Reading an Interface One Substitution at a Time: A Nanobody Against a Bacterial HU Family Protein

The target is an HU family DNA-binding protein from bacteria, possibly one domain of it. The binder is a nanobody, a single antibody domain that reaches its target mainly through three loops: CDR1, CDR2 and CDR3.

Target sequence: MTKTDIINIVAEGTGLTKLETAAVIDGFLATISYALQKGDSVTLRGFGTFRTVHRNPRVGKNPKTGKPMHVKERIAPVFKASPELKKYVNSKNQQPFREEVK

Starting binder sequence: QVQLVESGGGLVQPGGSLRLSCAASGSTENIGIMGWYRQAPGEQRESVASMNIFGRAKYADSVKGRFTISRDNAKNTVALQMNSLKPEDTAVYYCHAREIGIFAFRDYWGQGTQVTVSS

Computed backbone of the complex, before any changes:
């Protein structure tokens, strides 16, 4: 499923145009990116939390040479799913998505 | 948790008019689209008209200019004014509402009301 597929589904489900839907979806993604870049988290109640984690410096392996190298501390974006989303994914939902027929 | 109740169907002669009404009750705060579908015997259910919460309507080509959808968000009602009715408009008409949930869209359907256009 691509971003374009999401835009089409949401436009159909809301009655908005695809252009309006794309602008809203882009704004949503931009807001999450902006918050994470500033070290803030984004909590979507009932769905999950976007946040950053620090990855400790370590000795890794150079993918070109295979020799040891230092891997610098990095800030990584992560998503932590809510309990409700985890339960929903494991419910074996038996309602097929209607657009798969097309 | 949305219940839809239709009314207004009946028998009418070609060229006549009918007005369908539908009231939604229950947990209605997240309903995005309301509208009407119809199904003739042996055919698939098809969209007739829909309206989002902002008042933007869509119509099937076969009903444009003859049918008008209206929606009252405060009362959670949707109505379909059907003018210049034709025999091919004969069908069971279903009220439809689409809820926008955090995990999925959900569709709710009324029980249907019969519209018969015959001489």
């Amino acid at each position: 499923m691509t971003k374009t597929d999401i835009i089409n589904i949401v436009a159909e489900g809301t009655g908005l145009t695809k252009l309006e839907t794309a602008a809203v979806i882009d704004g949503f993604l931009a807001t999450i990116s902006y918050a994470l870049q500033k070290g803030d988290s984004v909590t979507l109640r009932g769905f999950g939390t976007f946040r950053t984690v620090h990855r400790n410096p370590r000795v890794g392996k150079n993918p070109k040479t295979g020799k040891p190298m230092h891997v610098k501390e990095r800030i990584a974006p992560v998503f932590k799913a809510s309990p409700e989303l985890k339960k929903y994914v494991n419910s074996k939902n038996q309602q097929p998505f209607r657009e798969e027929v097309k | 948790q949305v219940q839809l109740v239709e009314s207004g169907g009946g028998l009418v002669q070609p060229g006549g008019s009918l007005r369908l009404s539908c009231a939604a009750s229950g947990s209605t705060e997240n309903i995005g689209i309301m509208g009407w579908y119809r199904q003739a015997p042996g055919e698939q259910r098809e969209s007739v008209a829909s309206m989002n919460i902002f008042g933007r309507a869509k119509y099937a080509d076969s009903v444009k200019g003859r049918f008008t959808i209206s929606r009252d968000n405060a009362k959670n009602t949707v109505a379909l004014q059907m003018n210049s009715l034709k025999p091919e408009d004969t069908a069971v008409y279903y009220c439809h509402a689409r809820e926008i949930g955090i995990f999925a869209f959900r569709d709710y359907w009324g029980q249907g009301t019969q519209v018969t256009v015959s001489s």

Residues are numbered sequentially along each chain, so the nanobody numbers do not follow an antibody scheme. Structures and outcomes alike are computer estimates based on modelled interfaces, and nobody has measured them.

In the starting model, all three binder loops touch the target. From CDR1, I33 rests against the target's G13 and T14, at the end of a helix. From CDR2, the side chain of N52 hydrogen-bonds to the backbone of target G15, F54 covers target L16, and R56 forms a salt bridge with target E20. CDR3 does the rest: R98 lies on target G13, I102 meets G46 and F47, F103 sits among E84, L85 and Y88, and F105 contacts I9, V10 and G13. Each variant below is built on the incumbent, the best design so far, and is compared with it.

1. The first substitution is R56K, in CDR2. In the incumbent, R56 pairs with the target's acidic E20. According to the prediction, R56K makes the binder worse at holding the target, so R56 stays. K56 keeps the positive charge but loses the salt bridge, coming only loosely near target G15 and T17. That lost pairing is a likely reason for the drop.

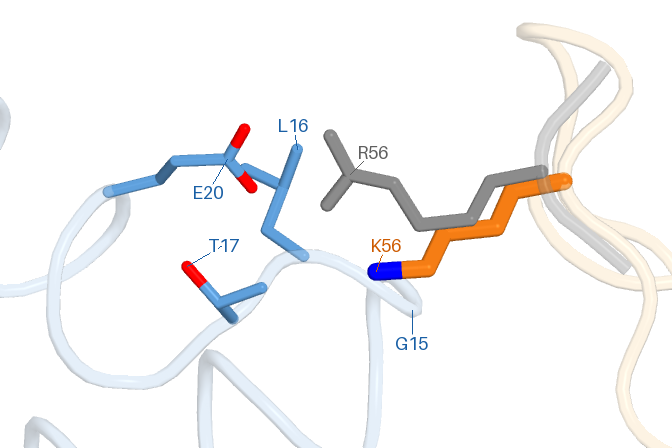
Close-up of R56K, with the old side chain in gray, the new one in orange, and target residues G15, L16, T17 and E20 in blue. In every panel, a dashed line is a polar contact in that particular model; a bond that most other predictions lack is treated as absent in the text.

2. F105L replaces a large aromatic side chain in CDR3 with a smaller aliphatic one. F105 packs against target I9, V10 and G13. Swap in F105L and the binder ends up a stronger binder, by prediction, so L105 is carried forward. L105 now rests on target F97. Elsewhere, binder I33 gains a backbone-to-backbone hydrogen bond with target G13, and binder R98 gains a salt bridge with target E12. The smaller side chain may simply suit this site better, though the model does not separate its effect from those gains.

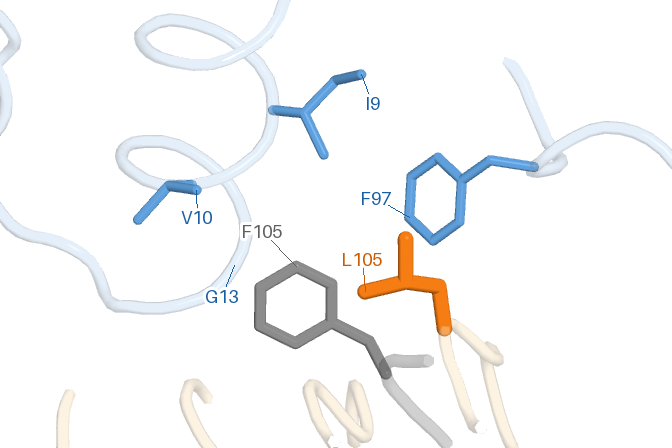
Close-up of F105L, with target residues I9, V10, G13 and F97.

3. R56T returns to CDR2, this time with a short, uncharged side chain. R56 still holds its salt bridge with target E20. The R56T change seems to hurt, on the model's estimate, and the incumbent stands. T56 has no lasting contact with the target, and binder R98 no longer packs against target E12, though its salt bridge there is not reported lost. As with R56K, losing the charge pairing with E20 is the plausible cause.

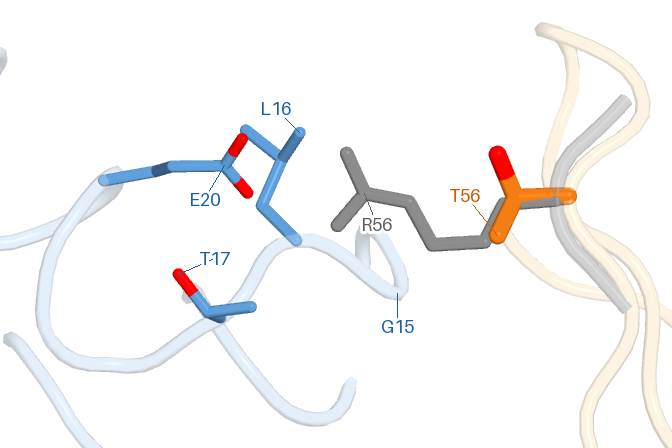
Close-up of R56T, with target residues G15, L16, T17 and E20.

4. D107R reverses a charge near the end of CDR3. D107 makes only slight contact with target F97 and R98. The D107R variant is predicted to engage the target about as strongly as the incumbent does, so it is not adopted. R107 forms salt bridges with target E12 and E99, but other contacts fall away: binder F54 leaves target L16, and F103 loses its backbone hydrogen bond to target Y88. The gains and losses may cancel.

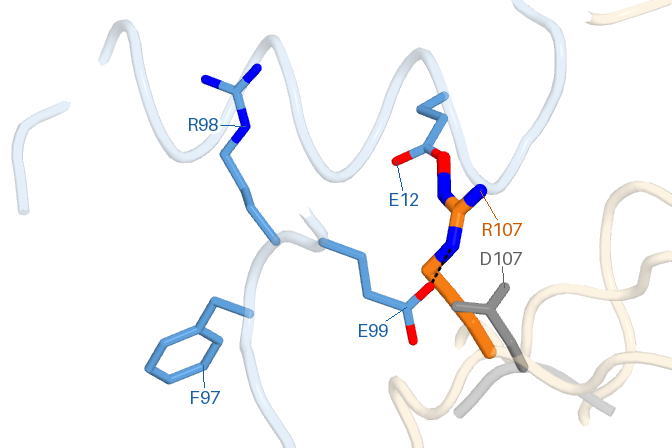
Close-up of D107R, with target residues E12, F97, R98 and E99.

5. Three CDR3 substitutions arrive together: R98K, F103L and D107R. Beforehand, R98 packs on target E12 and G13 and pairs with E12, F103 sits on E84, L85 and Y88, and D107 hardly meets F97 and R98. It is through R98K, F103L and D107R that the binder is modified, and its predicted affinity for the target rises. All three are carried forward. K98 keeps the salt bridge with E12 and also reaches F97. L103 keeps its three packing partners but not the hydrogen bond to Y88. R107 pairs with E12, packs on F97, and hydrogen-bonds through its side chain to the backbone of R98. The added positive charge beside acidic target residues may help, but D107R alone made no difference, and the trio's gain cannot be divided among its members.

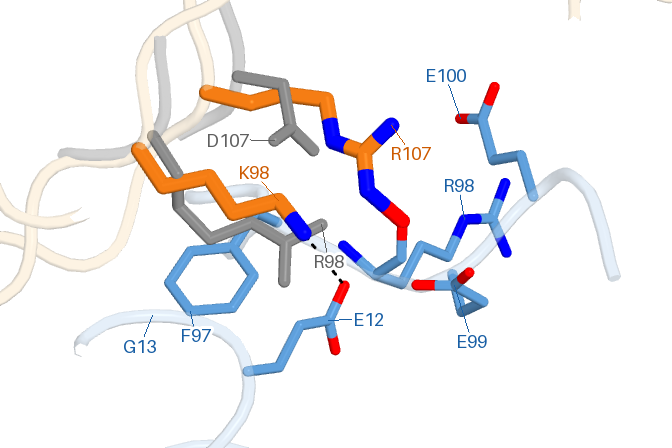
Close-up of R98K and D107R, with target residues E12, G13, F97, R98, E99 and E100.

6. E99V swaps an acidic CDR3 residue for a small hydrophobic one. Binder E99 only grazes target F97. Variant E99V is annotated as affinity-preserving in the prediction, and E99 is retained. V99 grazes F97 just as lightly. Binder I33 loses its backbone hydrogen bond with target G13, at no evident cost. A side chain with so little contact probably has little influence here.

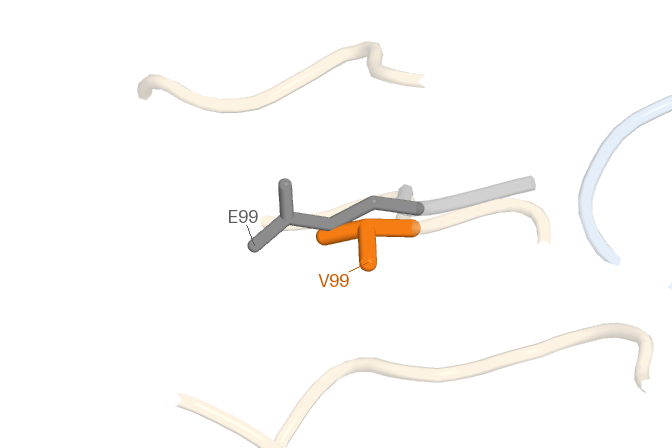
Close-up of E99V, where no target residue lies close enough to be drawn.

7. G32R puts a long, positively charged side chain in CDR1, where there was none. G32 lies near target G13 with hardly any contact. According to the prediction, G32R makes the binder better at holding the target, and R32 joins the incumbent. The contacts do not explain this well: R32 only brushes G13 and T14, and the I33 backbone hydrogen bond with G13 is absent. One possibility is a general attraction between the new charge and nearby acidic residues of the target, such as E12.

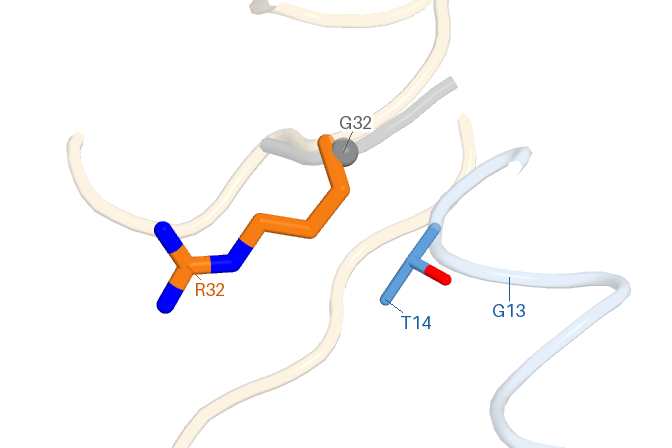
Close-up of G32R, with target residues G13 and T14.

8. I100V trims a CDR3 side chain slightly while keeping it hydrophobic. I100 packs on target V10 and G13. Swap in I100V and the binder ends up a stronger binder, the model predicts, so V100 is carried forward. V100 leaves V10 but touches G13, T14 and F97, while binder L105 gains contact with target P96. The slimmer side chain may allow a better fit among these residues.

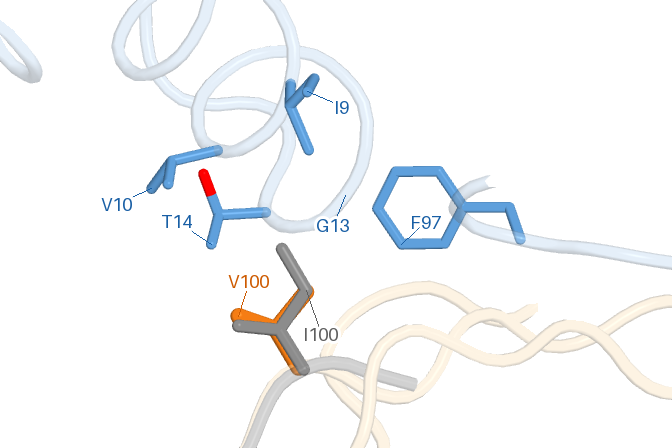
Close-up of I100V, with target residues I9, V10, G13, T14 and F97.

9. Y108R trades an aromatic residue late in CDR3 for a charged one. Y108 packs on target E100. The Y108R change seems to do nothing to predicted binding, and Y108 remains. R108 forms a salt bridge with E100 in place of the tyrosine's packing, so one kind of contact may be standing in for another.

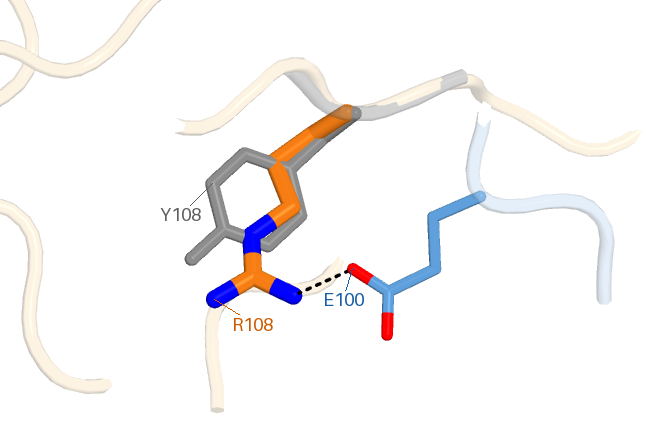
Close-up of Y108R, with target residue E100.

10. R32A cuts the CDR1 arginine back to a small, neutral side chain. In the incumbent, R32 packs on target T14. The R32A variant is predicted to engage the target less strongly than the incumbent does, and R32 is kept. A32 still touches T14, so that contact does not account for the drop, although binder L105 loses its contact with target I9. Removing the positive charge is a possible reason, in keeping with G32R.

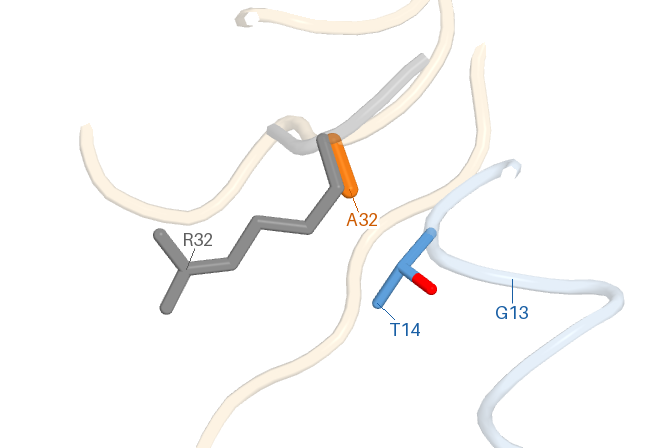
Close-up of R32A, with target residues G13 and T14.

11. Y108K tests the other long, positively charged residue at 108. Y108 packs on target E100. It is through Y108K that the binder is modified, and its predicted affinity for the target holds steady, so Y108 stays. K108 both packs on E100 and forms a salt bridge with it, but binder R107 loses its salt bridge with target E12. The two changes may offset each other.

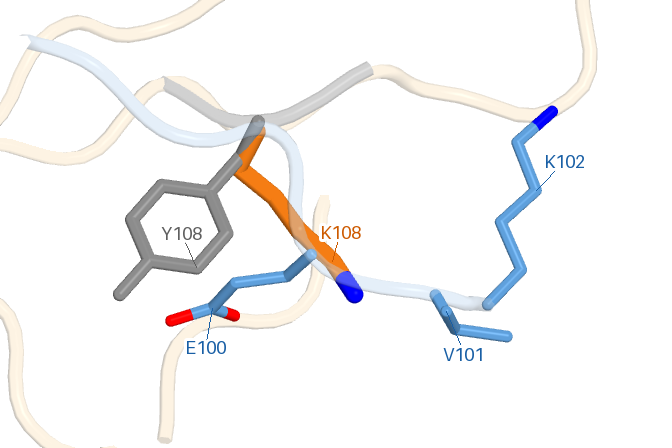
Close-up of Y108K, with target residues E100, V101 and K102.

12. I102V makes a small trim in the middle of CDR3. I102 packs on target F47. Variant I102V is annotated as affinity-preserving, again as a prediction, and I102 is left in place. V102 packs on F47 too. The two side chains are alike in character, and either seems able to cover this spot.

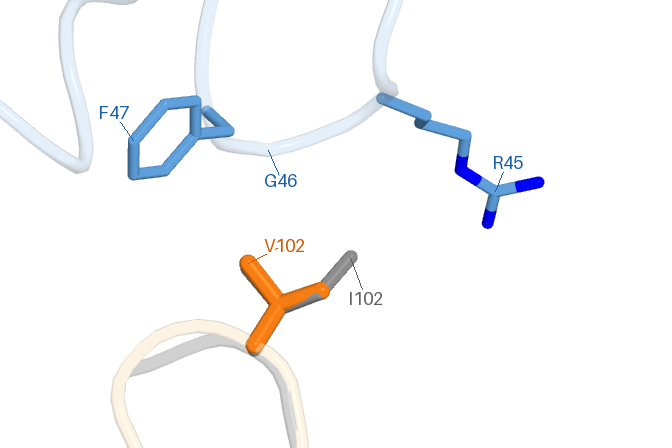
Close-up of I102V, with target residues R45, G46 and F47.

13. I33D, F54Y and V100F come as a set. I33 packs on target G13, T14 and G15, F54 on L16, and V100 on G13, T14 and F97. According to the prediction, I33D, F54Y and V100F together make the binder much worse at holding the target, and none is kept. D33 hardly meets G13, Y54 still covers L16, and F100 shifts to I9 and V10. Binder R32 also loses T14, and L105 loses P96. Putting a charged side chain at 33 and a bulky one at 100 may disrupt the packing around G13 and T14, but the set does not show which substitution does the damage.

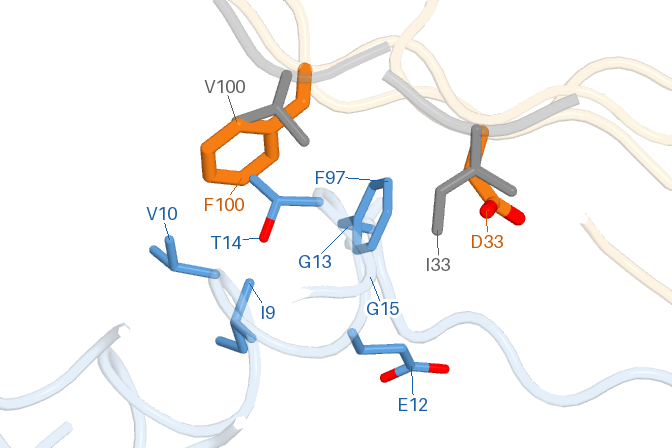
Close-up of V100F and I33D, with target residues I9, V10, E12, G13, T14, G15 and F97.

14. L103V shortens a hydrophobic CDR3 side chain. L103 packs on target E84, L85 and Y88. Swap in L103V and the binder ends up a weaker binder, by prediction, so L103 stays. V103 reaches only Y88. The smaller side chain probably covers too little of this helix.

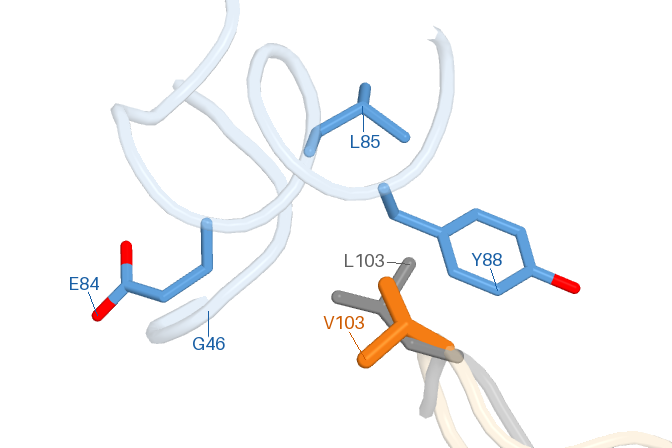
Close-up of L103V, with target residues G46, E84, L85 and Y88.

15. I33Q, R56V and R107L are made together. I33 packs on target G13, T14 and G15. R56 pairs with E20. R107 pairs with E12 and packs on F97, R98 and E99. The combined I33Q, R56V and R107L change seems to do nothing to predicted binding, and the incumbent stands. Q33 hydrogen-bonds through its side chain to the backbone of E12 and G13, V56 has no lasting contact, and L107 keeps only F97. The new hydrogen bonds may make up for the lost salt bridges, but no single effect can be isolated.

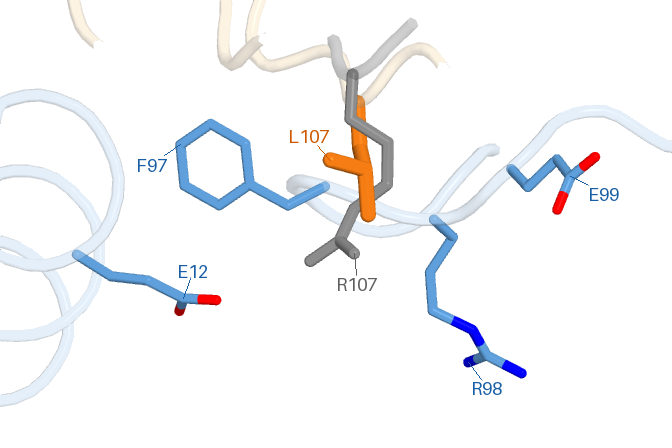
Close-up of R107L, with target residues E12, F97, R98 and E99.

16. R107D puts a negative charge back at 107. R107 pairs with target E12 and packs on F97, R98 and E99. The R107D variant is predicted to engage the target far less strongly than the incumbent does, and R107 is kept. D107 has no lasting contact. Binder K98 loses its salt bridge with E12, and V100 loses T14 and F97. Repulsion from the target's E12 and E99 is a likely factor, though the starting design carried this same aspartate, so its cost seems to depend on the surrounding residues.

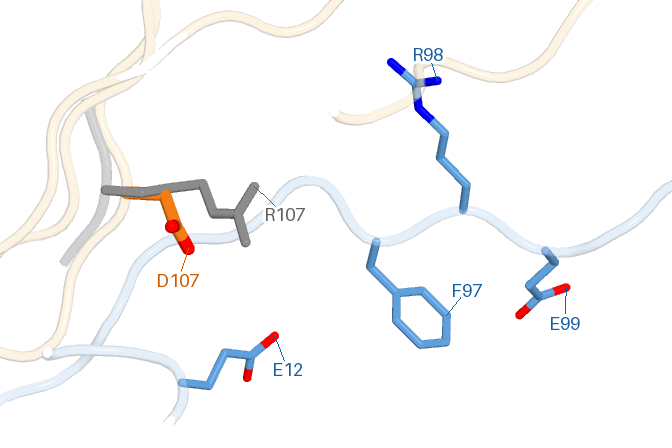
Close-up of R107D, with target residues E12, F97, R98 and E99.

17. R107K keeps the positive charge at 107 but changes the side chain that carries it. R107 has the same partners as before: E12, F97, R98 and E99. It is through R107K that the binder is modified, and its predicted affinity for the target holds steady, so R107 remains. K107 packs on F97 and E99 without the salt bridge to E12. The retained charge and packing may be enough.

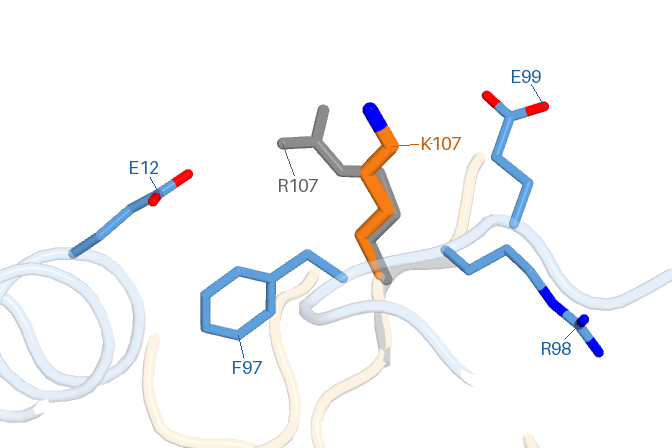
Close-up of R107K, with target residues E12, F97, R98 and E99.

The best design overall is therefore the incumbent reached with I100V. It carries G32R, R98K, I100V, F103L, F105L and D107R, and is predicted to bind far better than the starting design.

Final binder sequence: QVQLVESGGGLVQPGGSLRLSCAASGSTENIRIMGWYRQAPGEQRESVASMNIFGRAKYADSVKGRFTISRDNAKNTVALQMNSLKPEDTAVYYCHAKEVGILALRRYWGQGTQVTVSS

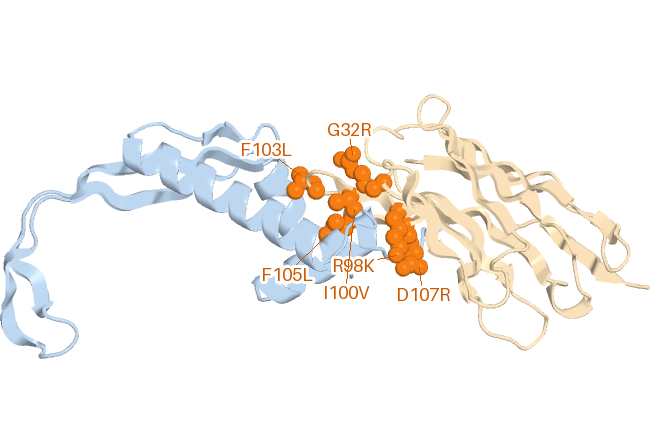
The whole final complex, with the target in pale blue, the binder in pale orange, and the side chains that differ from the start shown as orange spheres.

What this target wants from a binder

The predictions favor hydrophobic side chains of the right size in the center of the interface. At 103, leucine does better than valine against target E84, L85 and Y88. At 105, leucine does better than phenylalanine, and at 100, valine does better than isoleucine. At 102, isoleucine and valine serve equally well against target F47.

Around this core, the target offers acidic residues, and the predictions favor positive charge facing them. Arginine at 56, paired with target E20, does better than lysine or threonine, although valine was tolerated there alongside two other substitutions. Arginine at 32 does better than glycine or alanine, for reasons the contacts leave unclear. Position 98 keeps a salt bridge with target E12 as either arginine or lysine, but the two were never compared alone. At 107, arginine and lysine are equivalent.

Some positions are forgiving: 108 accepts tyrosine, arginine or lysine, and 99 accepts glutamate or valine.

The clearest thing to avoid is a negative charge at 107 once the rest of the improved interface is in place. Aspartate at 33 and phenylalanine at 100 are also suspect, but they were tried only together, along with F54Y, so the blame remains shared.